# Mutating a minibinder against spore coat protein Z

The target, spore coat protein Z from Bacillaceae (possibly a single domain of it): MSLFNECGKASNHSDNHCNSCICNMLRKLTAGRIVDIILSGEDFTNLVFTCFDSKTCCATFLDETSTFIADCNKIEAIRLVNG

The starting binder, 94 residues long: GPSIRAILAALLRANGIDQDPDVLYHFKDDETLILDFPATPGLPGETTIIHAENLPPAPATEAVPGDINARKAQATLELVQRLIERERRLRRAQ

The site centers on a target strand running from Glu76 to Val81. The binder's third strand pairs with it through backbone hydrogen bonds, while binder Ile49 rests against the target's Cys21, Ile22, Met25 and Ile78. Binder loops flank this pairing, and the binder's second helix reaches target Ile38 and Arg79.

All structures and outcomes here come from computation, not from an assay. Each variant is built on the best design so far, the parent, and compared with it.

## 1. Pro56→Gln + Ala63→Asp

It seems that Pro56→Gln + Ala63→Asp favors predicted binding. Binder loop residue Pro56 only grazes target Gly41 and Glu76, whereas glutamine lies against target Ser40 and hydrogen-bonds to Glu76. Position 63 has no stable target contact either way. Elsewhere, binder Glu46 gains a salt bridge to target Arg79, and binder Ile50 leaves target Ala77.

Glutamine's amide suits an acidic neighbor and may explain the gain, though the mutations arrive together. Both carry forward.

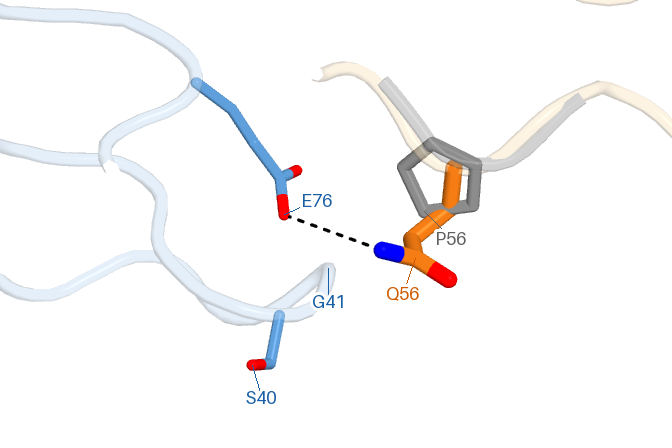
Pro56→Gln near target Ser40, Gly41 and Glu76, with the old side chain gray, the new one orange and target residues blue. Throughout, dashed lines are the polar contacts of just the one model drawn; only those that persist from model to model count as bonds in the text.

## 2. Asn54→Asp + Gln56→His + Leu79→Trp

This triple mutation is a large predicted regression, with no reliable binding pose. In the parent, loop residue Asn54 hydrogen-bonds to the backbone of target Asn73 and Ile75 and sits against Glu76. Aspartate lacks its donor group and would put a negative charge beside that glutamate.

Gln56's hydrogen bond and binder Leu79's contact with target Ile38 are also at stake, so the cause is unresolved.

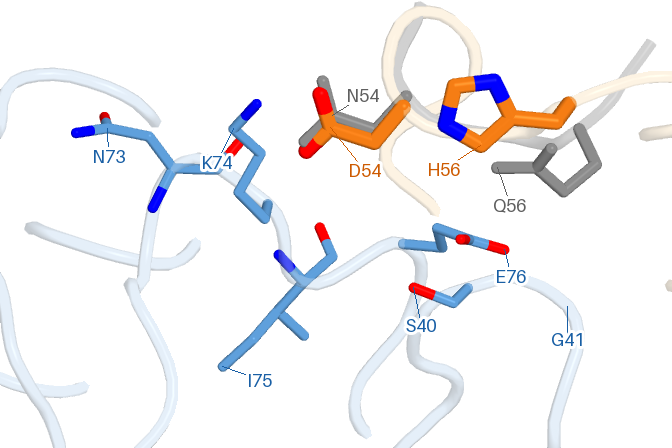
Asn54→Asp and Gln56→His overlaid on the parent's pose, near target Ser40, Asn73, Ile75 and Glu76.

## 3. Lys28→Glu

Lys28→Glu is predicted to stabilize the complex. On the binder's first strand, lysine only brushes target Cys21 in the parent, while glutamate settles against it. The closer fit may help, but no salt bridge appears to explain a preference for negative charge. Glu28 joins the parent.

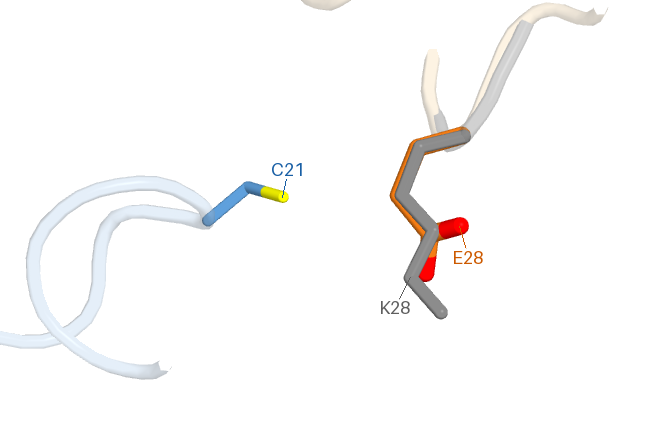
Lys28→Glu beside target Cys21.

## 4. Pro44→Ile + Leu55→Gln

Pro44→Ile + Leu55→Gln likely makes a much looser binder, and the model cannot place it with confidence. The original residues occupy loops at opposite ends of the pairing strand, Pro44 against target Val81 and Leu55 against target Glu76. Losing proline's rigidity, leucine's nonpolar surface or both could unsettle the pairing.

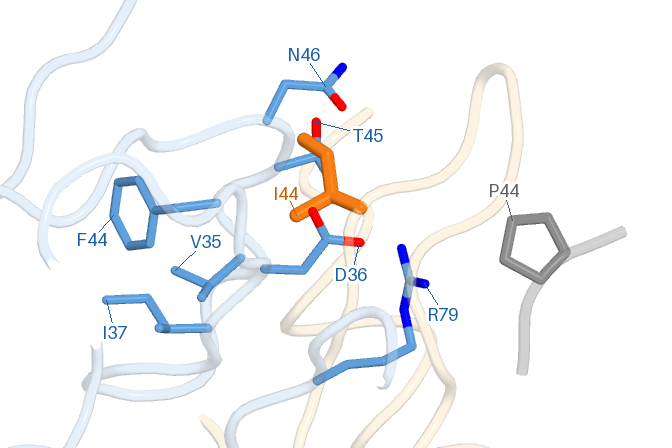
Pro44→Ile overlaid on the parent's pose, with target residues including Asp36, Phe44 and Arg79.

## 5. Gln56→Ser

Gln56→Ser appears unfavorable to predicted binding. Serine keeps neither the contact with target Ser40 nor the hydrogen bond to target Glu76. This single mutation shows that glutamine contributes in this parent, probably because it is long enough to reach the target.

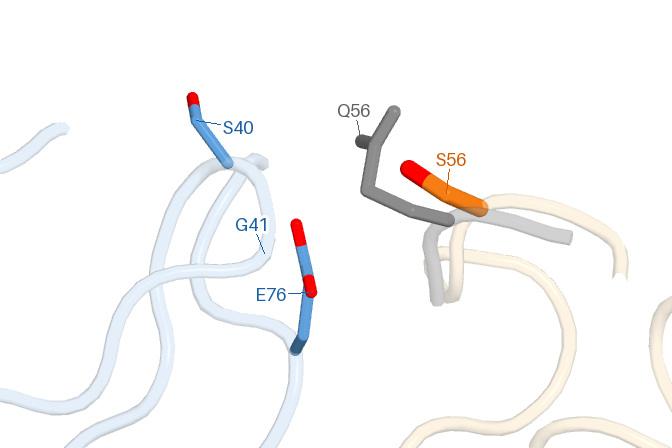
Gln56→Ser near target Ser40, Gly41 and Glu76.

## 6. Thr48→Trp

Thr48→Trp brings essentially no predicted change. On the pairing strand, threonine touches target Arg79, while tryptophan spreads across Ile38, Ala77, Ile78 and Arg79.

Binder Ile50 returns to target Ala77, binder Arg82 forms a salt bridge with target Asp43, and binder Glu46 shifts from target Val81 toward Arg79. There is room for a large ring, but the added contact brings no clear benefit, and the parent keeps threonine.

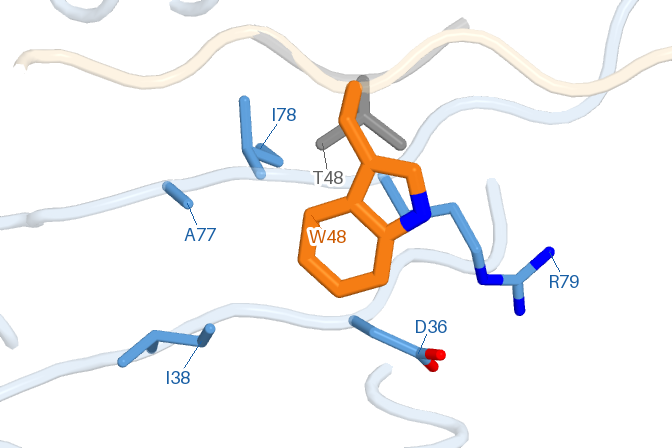
Thr48→Trp among target Ile38, Ala77, Ile78 and Arg79.

## 7. Ile49→Thr + Leu79→Ile

Together, Ile49→Thr + Leu79→Ile strongly destabilize the modeled complex, leaving its arrangement uncertain. Ile49 normally covers the hydrophobic patch of target Cys21, Ile22, Met25 and Ile78. Smaller, polar threonine would probably cover it poorly. The change at binder position 79 could also disturb the helix's contact with target Ile38.

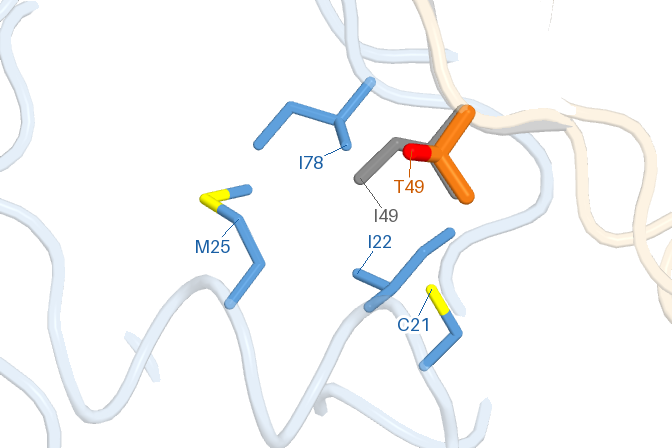
Ile49→Thr overlaid on the parent's pose, with target Cys21, Ile22, Met25 and Ile78.

## 8. Pro44→Ile + Leu83→Tyr

Pro44→Ile + Leu83→Tyr is expected to loosen binding considerably. Ile44 still meets target Val81, and Tyr83, on the second helix, meets target Arg79 as leucine did. Binder Gln56 loses its hydrogen bond to target Glu76, but the contacts hardly explain so large a drop. Its recurrence with Pro44→Ile hints that proline's backbone constraint matters.

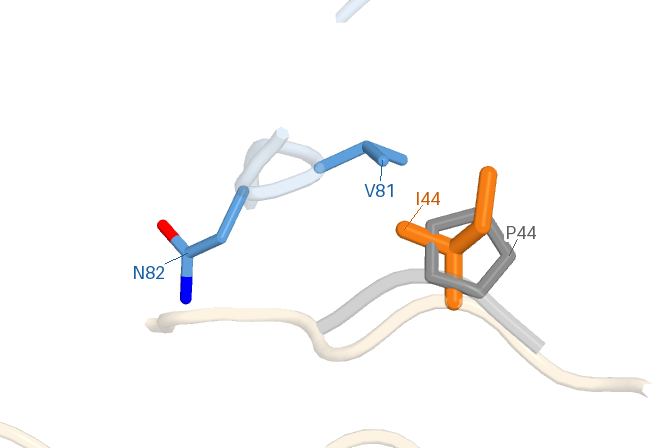
Pro44→Ile beside target Val81 and Asn82.

## 9. Ile34→Val + Asn54→Thr + Leu83→Lys

These three mutations seem highly unfavorable to predicted binding, and no dependable pose emerges. Ile34, on the second strand, has only marginal contact with target Cys21. Threonine at 54 may be too short to reach the backbone of target Asn73 and Ile75, while lysine at 83 would bring positive charge near target Arg79. Any of the three could contribute.

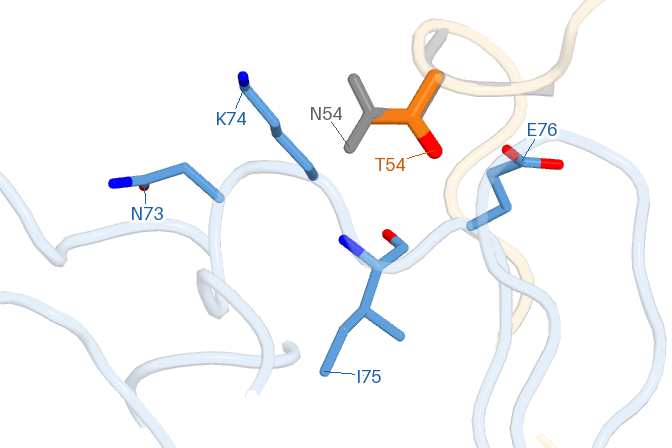
Asn54→Thr overlaid on the parent's pose, near target Asn73, Lys74, Ile75 and Glu76.

## 10. Ile49→His + Leu55→Tyr

Ile49→His + Leu55→Tyr falls far below the parent in predicted binding, without a convincing docked structure. Histidine would put a polar ring on the nonpolar patch around target Ile22 and Met25, and tyrosine adds bulk where Leu55 meets target Glu76. Both are plausible mismatches.

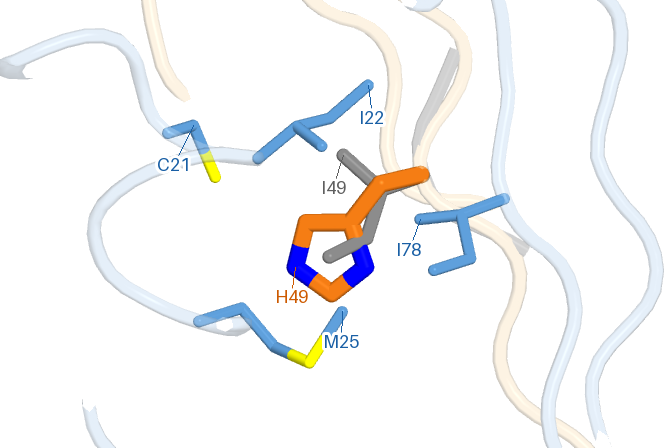
Ile49→His overlaid on the parent's pose, with target Cys21, Ile22, Met25 and Ile78.

## 11. Thr48→Val + His51→Asn + Ile68→Val

The computed outcome of this trio is a more stable complex. Val48 keeps the contact with target Arg79, Asn51 keeps the backbone hydrogen bond to target Glu76, and helix position 68 remains without a lasting target contact.

The contacts therefore do not explain the gain. Valine's preference for strands might help at 48, but no mutation can be singled out. All three carry forward.

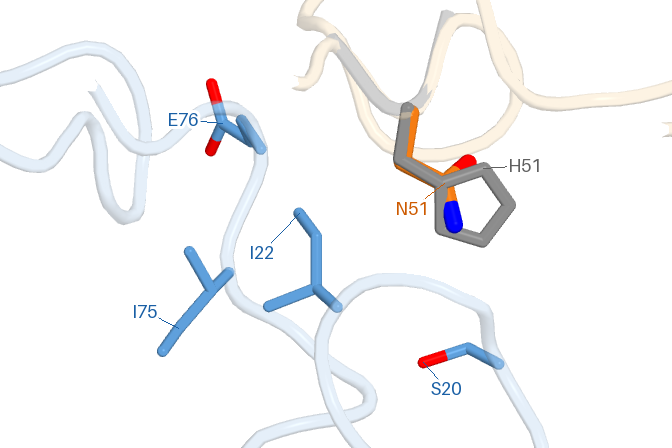
His51→Asn near target Ser20, Ile22, Ile75 and Glu76.

## 12. Asp29→His + Thr32→Glu

Asp29→His + Thr32→Glu likely weakens binding sharply, and the predicted placement becomes unreliable. In the parent, Asp29 on the first strand skims target Cys21, and Thr32 on the second rests against it. A longer, charged residue at 32 may fit badly there, or the pair may disturb the turn between these strands.

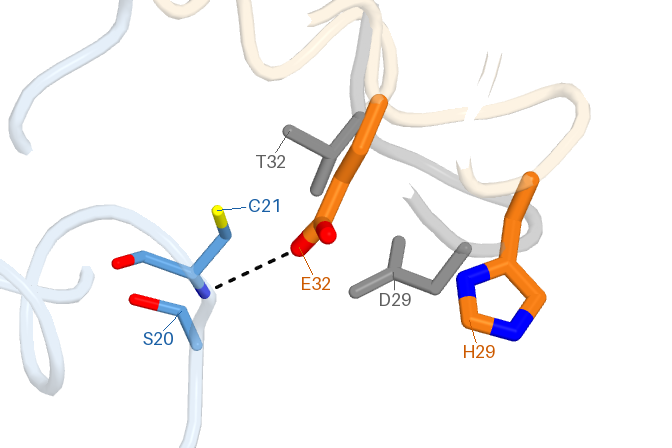
Thr32→Glu and Asp29→His near target Ser20 and Cys21.

## 13. Asp29→Pro + Leu55→Phe

Asp29→Pro + Leu55→Phe looks very unfavorable in the prediction, which yields no trustworthy pose. Proline could distort the binder's first strand near target Cys21, while phenylalanine may fit less well than leucine beside target Glu76.

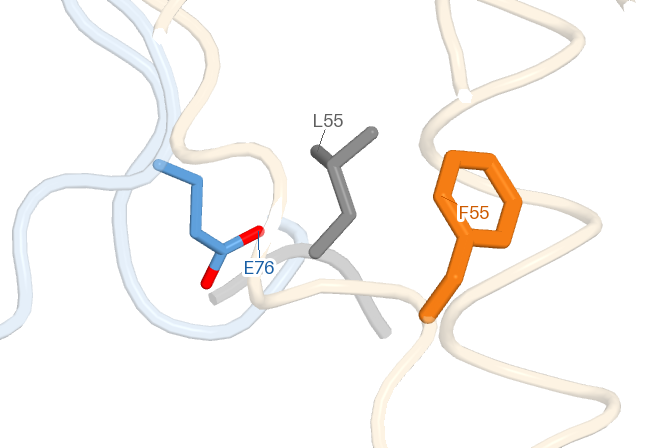
Leu55→Phe overlaid on the parent's pose, beside target Glu76.

## 14. Leu55→Phe + Arg86→Leu

Leu55→Phe + Arg86→Leu is a major predicted step back. Phe55 keeps the contact with target Glu76. On the second helix, Leu86 removes a like-charge pairing with target Arg79 but also loses most of that contact.

Binder Asn54 now touches target Lys74, and binder Arg82 forms a salt bridge with target Asp43. Neither these additions nor the apparent charge relief offsets the cost, which could come from either mutation.

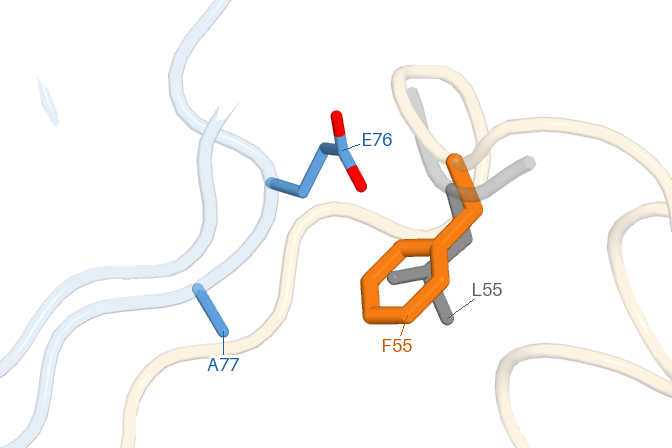
Leu55→Phe near target Glu76 and Ala77.

## 15. Ala52→Phe + Gln56→Pro + Leu83→Ile

This combination is predicted to destabilize the complex. Loop position 52 and helix position 83 have no consistent target contact before or after. In this parent, Gln56 only grazes target Ser40, Gly41 and Glu76, and proline retains just the light touch on Glu76. Binder Glu28 also comes away from target Cys21. These modest losses may add up.

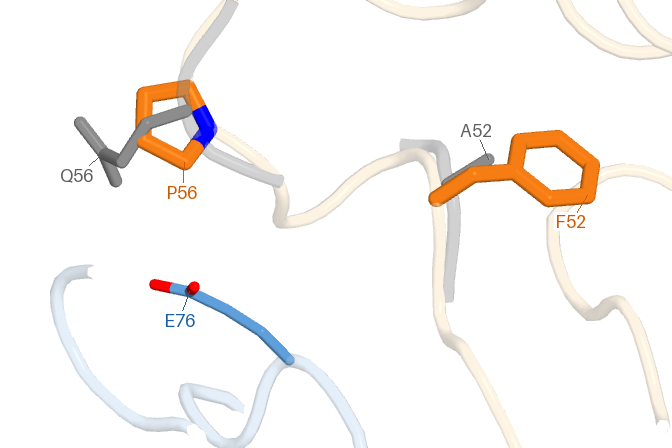
Gln56→Pro and Ala52→Phe near target Glu76, with the parent overlaid on the variant's pose.

## 16. Ile49→Met + Leu55→Glu

Ile49→Met + Leu55→Glu likely gives a far looser binder, with no well-defined pose. Methionine is nonpolar, but its flexible chain may not match isoleucine's fit against target Cys21, Ile22, Met25 and Ile78. Glutamate at 55 could meanwhile repel target Glu76.

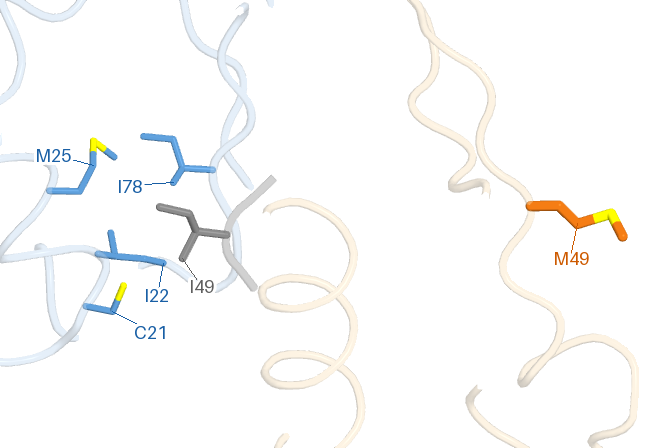
Ile49→Met overlaid on the parent's pose, with target Cys21, Ile22, Met25 and Ile78.

## What the target wants

Variant 11 is the best design overall. It carries Lys28→Glu + Thr48→Val + His51→Asn + Pro56→Gln + Ala63→Asp + Ile68→Val, has a confidently modeled interface and is predicted to bind far better than the start.

Its sequence: GPSIRAILAALLRANGIDQDPDVLYHFEDDETLILDFPATPGLPGETVIINAENLQPAPATEDVPGDVNARKAQATLELVQRLIERERRLRRAQ

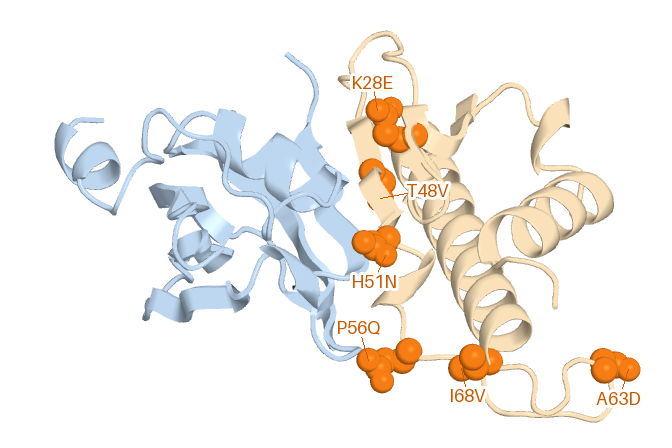
The final complex, with the target pale blue, the binder pale orange and side chains that differ from the start as orange spheres.

The predictions favor preserving the backbone pairing of binder Gly45, Thr47, Ile49 and Asn51 with target Asn82, Leu80, Ile78 and Glu76. Ile49 supplies a branched, nonpolar side chain for the patch around target Ile22 and Met25. Binder Glu28 and the compact Thr32 meet target Cys21, and acidic Glu46 complements target Arg79.

Around target Glu76, the favored binder loop has a hydrogen-bonding amide at Asn54, an aliphatic Leu55 and a long, polar Gln56, although that last contact fades in the final model. Binder Pro44 covers target Val81, and binder Leu79 covers target Ile38.

The predictions argue against shortening binder Gln56 to serine and show no reward for tryptophan's bulk at 48. They also counsel against replacing binder Pro44, Ile49, Asn54, Leu55 or Leu79, particularly with polar residues at 49 or acids beside target Glu76. Every variant that changes one of these five fares far worse, though always alongside another mutation, so their individual importance remains an inference.